# Fitting a Three-Helix Face to a Cyclic Nucleotide-Binding Domain

The target is a cyclic nucleotide-binding domain-containing protein, possibly shown here as one domain of it.

Target sequence: MLEPLITHIQKFVPLTLDEQGVLQQYFDYKEIDKKHYLLNEGDTCKAQYFVIEGCLRMYFIKENGVEQIVQFGIDNWWLSDYSSLTLHTPSQFYIQAVQQSKILVLTQDKQEELLDKLPQIERYFRKVYQRAYAAAQMRITFFTDLSGEEKYHHFASRFPDFVQRVPQYMLASYLGFTPEFLSKVRGKKH

Starting binder, the first parent: GKEEIIKKLAKLLKYAIEYFPKSAKKIEKLYKEAKKSIGDLKKYKKAVKKMASLMHENMQRQNLDEDIKEEISDIVFDVFDLLLEIKEEN

The two are predicted to dock like this:
């Protein structure tokens, strides 16, 4: 079921009906259950994932045994360990479904074939990755300079549905908050 | 109120006994301290916060089923939300 991806791509680049048909042969559709792993630490990452519906998380385990979430993927987001994918090295991350999810899988080999066939998809990915990189830069800025309250309100204003959908302890992990602090900040909604 | 928080702490204690045996005695002491301190708002809030925080720390360090983590987390956040609702009489 590629319609959500085709819609997302067409926000950035046009696709003819024939090109939409070509696109379909490069993706694997999967429905995965809550807790299912797409990537385990130590494995080489060989694909990236588009979320049609659901929520994925990417996390690592700190030396003290605590899970640290570095990224989520919700509807219309791409998620992968791009360092492992690009460098062909073992990943330090897990990618796991937080809830039942519908995803599209694009393996690296299929991506290379796709980009040879439909070169305009390179423009799509460039724009998507630039937006993702800018968001990551902003998160770094937030961790170094903004108050926790400012970080939460910036994030919640951009992603109100996400804040309500994920388990609160995972959101706290992602933002670097204690449960007490997250509770306090959510209570002050203005 | 305070009674509702104590009920939620009792639920957390049951989880601690089942899943955090190494910390269960410390967590139980904090539970008893919270109950004893109901008449002293500052001591009450301190004990409640310590217990809820310790539950969260243990939850994060254990390889628990995600549904169990969510159950514990929901109670921990309920406790902190309820603490914000307690009015200070100063």
């Amino acid at each position: 079921m590629l319609e959500p991806l085709i819609t997302h791509i067409q926000k950035f680049v046009p696709l003819t009906l024939d090109e939409q048909g070509v696109l379909q042969q490069y993706f694997d559709y999967k429905e995965i259950d809550k807790k299912h792993y797409l990537l385990n630490e130590g494995d080489t990452c060989k694909a990236q994932y588009f979320v049609i519906e659901g929520c994925l998380r990417m996390y690592f385990i700190k030396e003290n045994g605590v899970e640290q979430i570095v990224q989520f993927g919700i509807d219309n987001w791409w998620l992968s360990d791009y360092s492992s994918l690009t460098l062909h090295t073992p990943s330090q991350f897990y990618i796991q479904a937080v809830q039942q999810s519908k995803i599209l899988v694009l393996t690296q080999d299929k991506q290379e074939e796709l980009l040879d066939k439909l070169p305009q998809i390179e423009r799509y990915f460039r724009k998507v990755y630039q937006r993702a990189y800018a968001a990551a830069q902003m998160r770094i800025t937030f961790f170094t300079d903004l108050s926790g309250e400012e970080k939460y309100h910036h994030f919640a204003s951009r992603f109100p549905d996400f804040v309500q959908r994920v388990p609160q302890y995972m959101l706290a992990s992602y933002l670097g908050f204690t449960p007490e602090f997250l509770s306090k900040v959510r209570g002050k909604k203005h | 109120g305070k009674e509702e928080i104590i009920k939620k702490l009792a639920k957390l204690l049951k989880y601690a006994i089942e899943y955090f045996p190494k910390s269960a005695k410390k967590i139980e002491k904090l539970y008893k301290e919270a109950k004893k301190s109901i008449g002293d708002l500052k001591k009450y809030k301190k004990a409640v916060k310590k217990m809820a925080s310790l539950m969260h720390e243990n939850m994060q360090r254990q390889n628990l089923d995600e549904d169990i983590k969510e159950e514990i987390s929901d109670i921990v956040f309920d406790v902190f939300d309820l603490l914000l609702e307690i009015k200070e009489e100063n």

Every structure and every outcome below is computed, not measured, so all statements about binding are predictions.

## Helix 3, the loop and the start of helix 4

Trial 1 combines His56Leu/Glu66Trp. On the binder's helix 3, His56 rests against the target's Pro179. At the start of helix 4, Glu66 lies along target Lys35, forms a salt bridge with Arg57 and hydrogen-bonds to Tyr169, though target Glu67, of like charge, is close by. Predicted affinity decreases by a wide margin, and the parent stays. The model gives no trustworthy placement for the variant, so its new contacts can't be read. Losing a negative charge beside Lys35 and Arg57 may contribute, but the two mutations can't be separated.

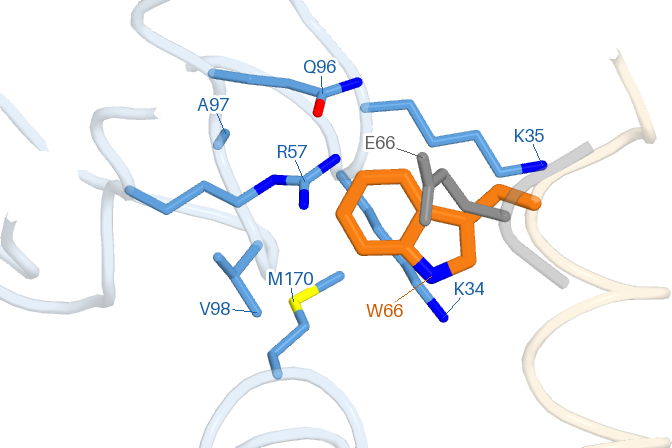
Glu66Trp, with the old side chain in gray, the new one in orange and the target's Lys34, Lys35, Arg57, Gln96 and Met170 among the residues in blue. Only one of the repeated predictions is pictured each time, with dashes for its possible hydrogen bonds; only those that persist from model to model count as bonds in the text.

Trial 2 combines Gln60Phe/Phe77Leu/Leu84Arg. Gln60, on helix 3, covers target Val66. Phe77, midway along helix 4, sits against Gln168, Pro179 and Leu182, while Leu84, near the chain's end, only grazes Ser183 and Lys184. The predicted effect is neutral, so the parent is kept. Phe60 adds contacts with Glu67 and Tyr169, Leu77 reaches Ser183 and Arg186, and Arg84 hydrogen-bonds to Ser183, including its backbone. These gains bring no net benefit, and the contacts don't show what offsets them.

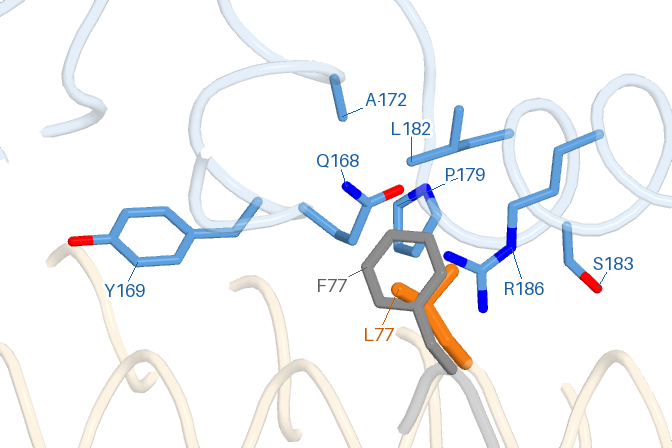
Phe77Leu beside the target's Gln168, Pro179, Leu182 and Arg186.

Trial 3 combines Asp65Glu/Glu66Arg/Asp67Pro. In the parent, Asp65, in the loop before helix 4, forms a salt bridge with target Lys35. Glu66 pairs with Arg57, and Asp67 with both Lys34 and Lys35. The predicted effect is strongly negative; the parent is unchanged. The variant has no reliable modelled pose. A likely factor is charge: arginine puts a positive group among the target's lysines and Arg57, and proline removes another acid. The share of each mutation remains unknown.

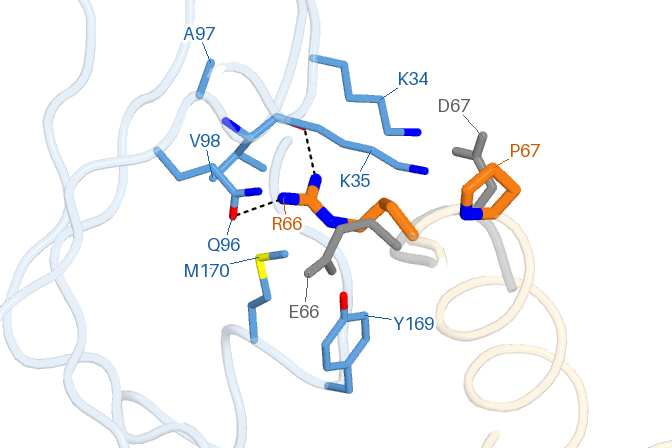
Glu66Arg and Asp67Pro near the target's Lys34, Lys35, Gln96 and Tyr169.

## The acidic turn and the length of helix 4

Trial 4 combines Asp65Glu/Phe77His/Phe80Val. Asp65 holds its salt bridge with Lys35, Phe77 touches Gln168, Pro179 and Leu182, and Phe80, one turn further along helix 4, covers Pro179 and Glu180. Predicted affinity falls steeply, and the parent carries on. Again the placement is too uncertain to read contacts from. Histidine is more polar than phenylalanine and valine is smaller, so a weaker hydrophobic contact with Pro179 and Leu182 is a plausible cause.

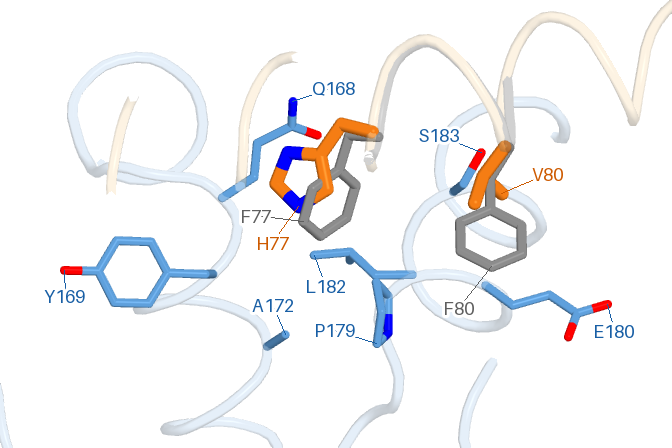
Phe77His and Phe80Val, laid onto the earlier design's pose, near the target's Gln168, Pro179, Glu180 and Leu182.

Trial 5 combines Glu66Trp/Leu84Tyr. Glu66 brings its contacts with Lys35, Arg57 and Tyr169, and Leu84 its slight touch on Ser183 and Lys184. The predicted effect is negative, and the parent remains. This time the pose is readable: Trp66 spreads over Lys34, Lys35, Gln96, Val98 and Met170, and Tyr84 sits against Lys184. Elsewhere, binder Glu70 loses its contact with Pro167. Tryptophan covers more surface but carries no charge to pair with Arg57, which probably matters here.

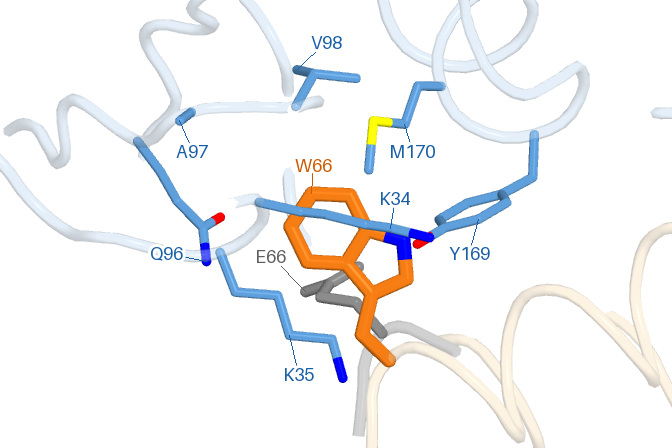
Glu66Trp among the target's Lys34, Lys35, Gln96, Val98 and Met170.

Trial 6 combines Lys49Leu/Glu66Asp. Lys49, on helix 3, lies along target Glu180 and forms a salt bridge with it; Glu66 still serves Lys35, Arg57 and Tyr169. Predicted affinity decreases greatly, leaving the parent in place. No dependable pose emerges. Leucine can't form the salt bridge with Glu180, while aspartate keeps the acid but is shorter. The first change looks the more disruptive chemically, though this trial doesn't isolate it.

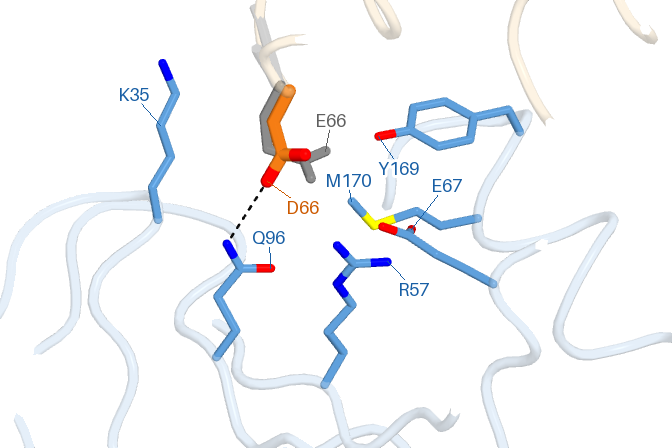
Glu66Asp near the target's Lys35, Arg57, Glu67 and Tyr169.

Trial 7 combines Asp78Gln/Leu84Phe. Asp78, on helix 4, has no lasting target contact, and Leu84 has only its light touch on Ser183 and Lys184. Predicted affinity increases, and this variant becomes the new parent. Phe84 now covers Glu180, Ser183 and Lys184, while Gln78 still touches nothing steadily. Nearby, Phe77 gains contact with Arg186, and Asp81 forms a salt bridge with it. The larger hydrophobic side chain at 84 is the likelier source of the gain, although the mutations were not tested apart.

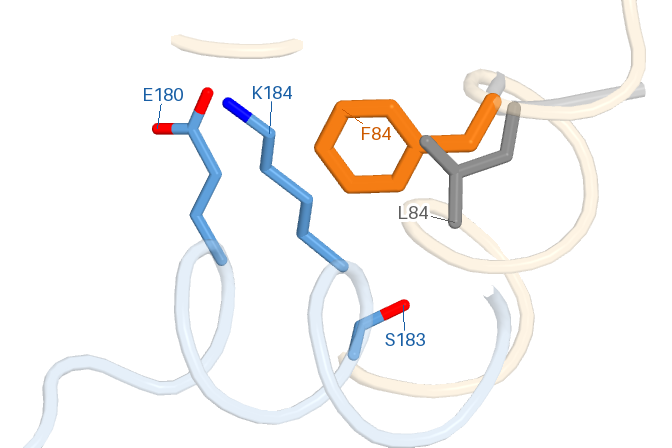
Leu84Phe beside the target's Glu180, Ser183 and Lys184.

Trial 8 combines Asp67Trp/Phe77Thr. In the new parent, Asp67 pairs with Lys34 and Lys35, and Phe77 touches Gln168, Tyr169, Pro179, Leu182 and Arg186. The predicted effect is strongly negative, so the parent holds. The variant's pose can't be trusted. Both changes give something up: tryptophan has no charge for the lysines, and threonine is much smaller than phenylalanine. Either loss, or both, could explain the drop.

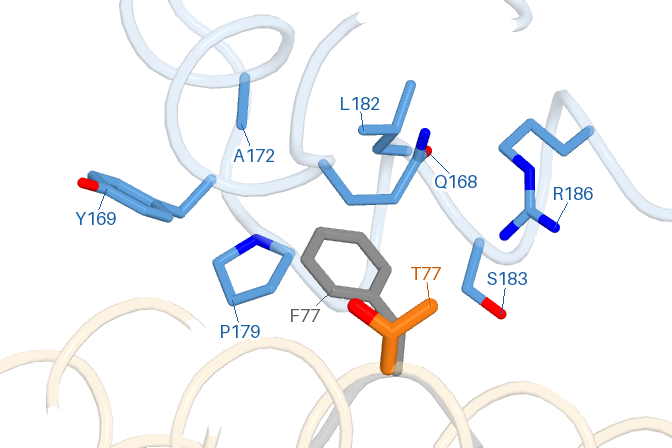
Phe77Thr near the target's Gln168, Tyr169, Pro179, Leu182 and Arg186.

## Helix 3 facing Val66, Tyr169 and Pro179

Trial 9 combines Gln60Met/Asp65Tyr. Gln60 covers Val66, and Asp65 forms its salt bridge with Lys35. Predicted affinity drops sharply, and the parent is retained. Met60 keeps Val66 and adds Tyr169, but Tyr65 finds no steady partner. Asp67 also loses its salt bridge with Lys34, and Phe77 and Asp81 both lose Arg186. The lost acid at 65 is a reasonable suspect, since tyrosine can't replace its charge next to Lys35.

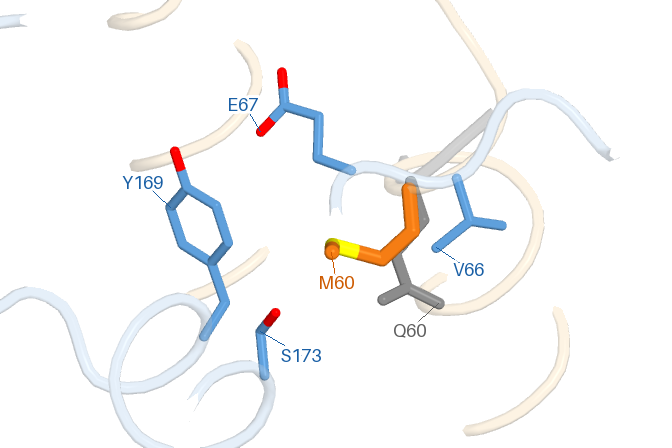
Gln60Met beside the target's Val66, Glu67 and Tyr169.

Trial 10 combines Lys14Asp/Ser53Asn/His56Tyr. Lys14, on helix 1, has no steady target contact; Ser53, on helix 3, just brushes Glu180; His56 rests on Pro179. The predicted effect is positive, and the variant becomes the parent. Tyr56 keeps Pro179 and adds Tyr169, Asn53 lightly touches both Pro179 and Glu180, and Glu70 gains Tyr169. Tyrosine's larger aromatic ring suits this surface and probably helps, but the other two mutations may share the credit.

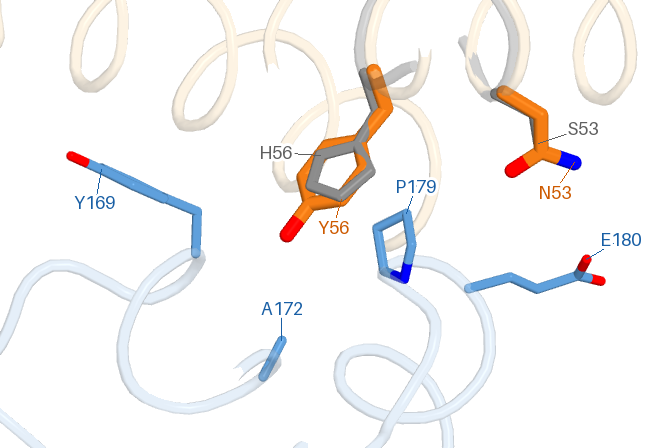
His56Tyr and Ser53Asn near the target's Tyr169, Pro179 and Glu180.

Trial 11 combines Lys32Leu/Met55Ala. Neither Lys32, on helix 2, nor Met55, on helix 3, has a steady target contact. Predicted affinity stays level, and so does the parent. The new residues also touch nothing steadily, although neighboring Met59 loses its contact with Tyr169. Mutations this far from the target would be expected to have little direct effect.

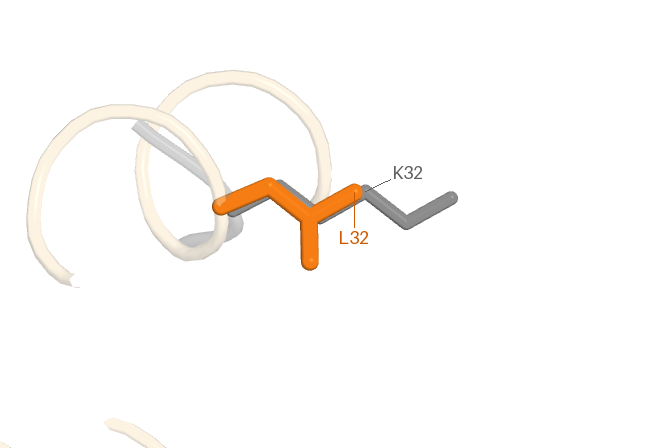
Lys32Leu on helix 2, with no target residue close enough to be drawn.

Trial 12 combines Arg61Tyr/Phe77Met. Arg61, toward the end of helix 3, grazes Asn64, Gly65 and Val66; Phe77 keeps its broad contact with Gln168, Tyr169, Pro179, Leu182 and Arg186. Predicted affinity decreases, and the parent stays. Tyr61 settles more firmly on Asn64 and Val66. Met77 gains Ser183 but loses Tyr169, and Glu66 swaps its hydrogen bond from Tyr169 to Gln96. Loss of the aromatic ring beside Tyr169 may be part of the cost.

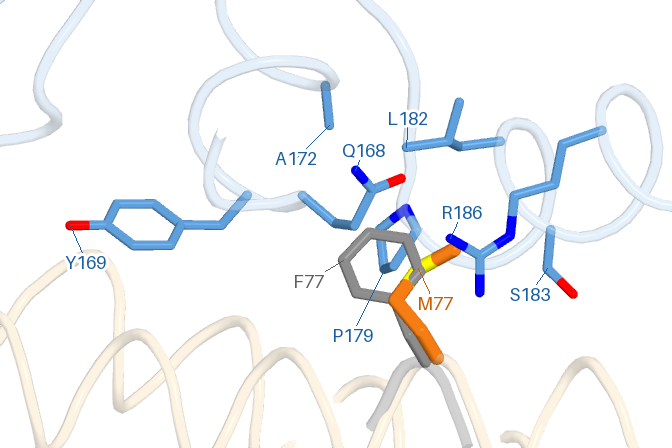
Phe77Met beside the target's Gln168, Tyr169, Pro179, Leu182 and Ser183.

## The Arg61 edge and the aromatic residues

Trial 13 combines Ser23Asp/Arg61Thr. Ser23, on helix 2, has no steady target contact, and Arg61 makes its light contact with Asn64, Gly65 and Val66. The predicted effect is flat; the parent is kept. Thr61 still brushes Asn64 and Val66, and Asp23 touches nothing steadily. So little contact existed at either position that little was likely to be lost.

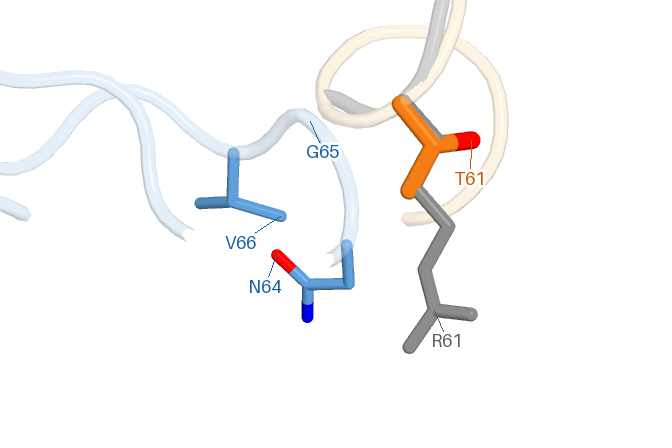
Arg61Thr, from the trial with Ser23Asp, near the target's Asn64, Gly65 and Val66.

Trial 14 combines Lys29Arg/Arg61Thr. Lys29, also on helix 2, lacks a steady target contact, and Arg61 is again at the edge by Asn64, Gly65 and Val66. Predicted affinity is essentially unchanged, as is the parent. Thr61 grazes the same three residues, and Arg29 remains without a partner. Position 61 appears tolerant of this smaller side chain with either companion mutation.

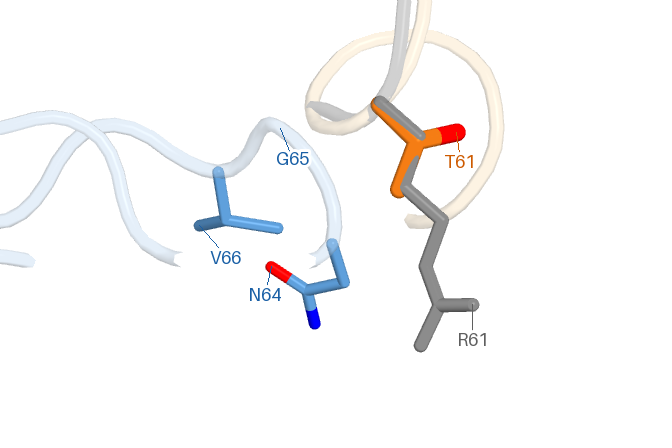
Arg61Thr, from the trial with Lys29Arg, near the target's Asn64, Gly65 and Val66.

Trial 15 combines Glu66Asp/Phe80Leu/Phe84Leu. Glu66 contacts Lys35, Arg57 and Tyr169; Phe80 covers Pro179 and Glu180; Phe84 covers Glu180, Ser183 and Lys184. The predicted effect is negative, and the parent stands. Asp66 keeps its salt bridge with Arg57 but hydrogen-bonds to Gln96 instead of Tyr169. Leu80 keeps both partners, while Leu84 retains only Ser183. Glu70 loses Tyr169 and Val76 loses Pro179. Reduced hydrophobic coverage at 84 is a likely contributor, not a proven one.

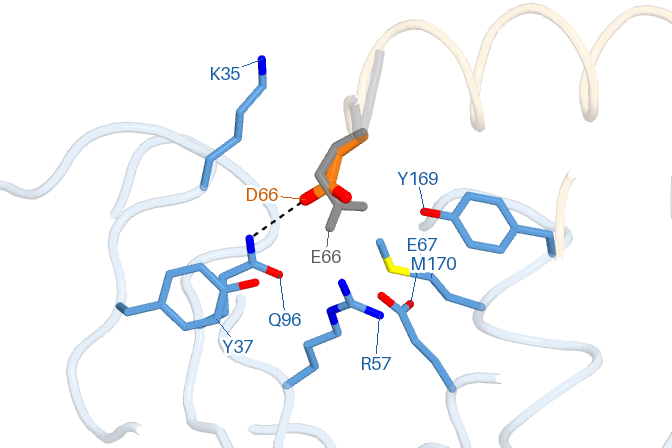
Glu66Asp near the target's Lys35, Arg57, Gln96 and Tyr169.

Trial 16 combines Tyr56Phe/Phe80Trp. Tyr56 sits on Tyr169 and Pro179, and Phe80 on Pro179 and Glu180. Predicted affinity decreases, and the parent is not replaced. Both new residues keep the same partners, but Lys49 loses its contact and salt bridge with Glu180, and Glu70 loses Tyr169. Tryptophan's extra bulk may disturb the neighbors, though the contacts don't settle which mutation is responsible.

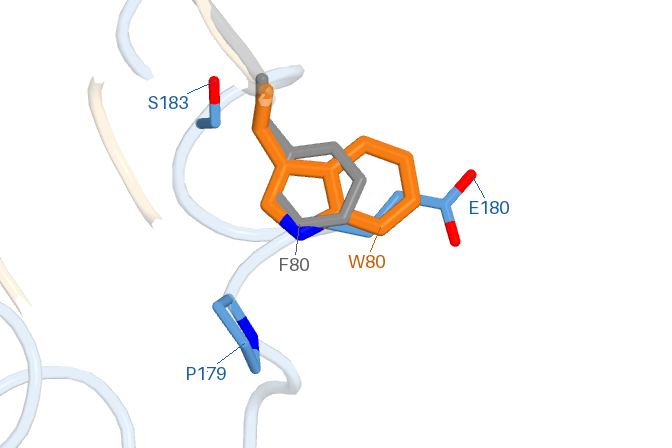
Phe80Trp beside the target's Pro179, Glu180 and Ser183.

The best design overall is the variant from trial 10. It carries Lys14Asp/Ser53Asn/His56Tyr/Asp78Gln/Leu84Phe, and its predicted affinity is far higher than the starting binder's.

Best design: GKEEIIKKLAKLLDYAIEYFPKSAKKIEKLYKEAKKSIGDLKKYKKAVKKMANLMYENMQRQNLDEDIKEEISDIVFQVFDLLFEIKEEN

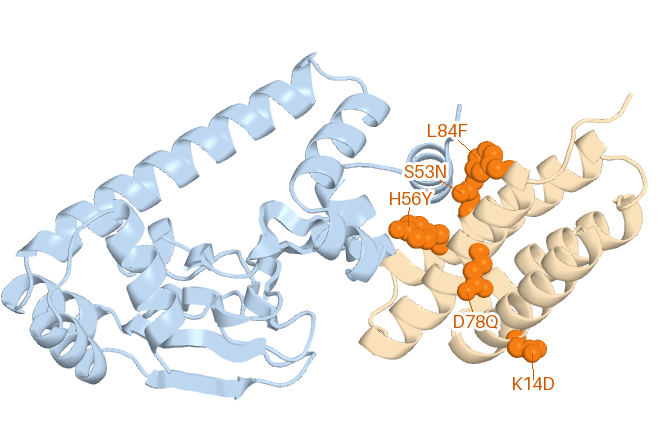
The whole final complex, with the target in pale blue, the binder in pale orange and the side chains that differ from the start as orange spheres.

## What this target wants from a binder

The predictions favor acids facing the target's basic patch. Asp65, Glu66 and Asp67 answer Lys34, Lys35 and Arg57, and every trial that changes one of them without a gain elsewhere fares worse, even when an acid replaces an acid. Other mutations were always present, so the cost of each swap is uncertain. Glu70, never mutated, also pairs with Lys34.

Around Tyr169, Pro179 and Leu182, they favor large hydrophobic or aromatic side chains. Tyrosine at 56 and phenylalanine at 84 appear in the two improvements. Phenylalanine at 77 and 80 is the safest choice: leucine at 77 is neutral in one combination, while histidine, threonine and methionine there, and valine, leucine and tryptophan at 80, all occur in weaker variants.

Opposite charges matter at the edges too. Lys49 faces Glu180, Lys69 faces Glu67, and Asp81 reaches Ser183 and Arg186; of these, only Lys49 was mutated, in a variant that fared much worse.

Best avoided are a positive charge at 66, loss of the acids at 65 to 67, and small or polar replacements at 77. Position 61 and the outward-facing residues of helix 2 look freer to change, with little predicted gain to be found there.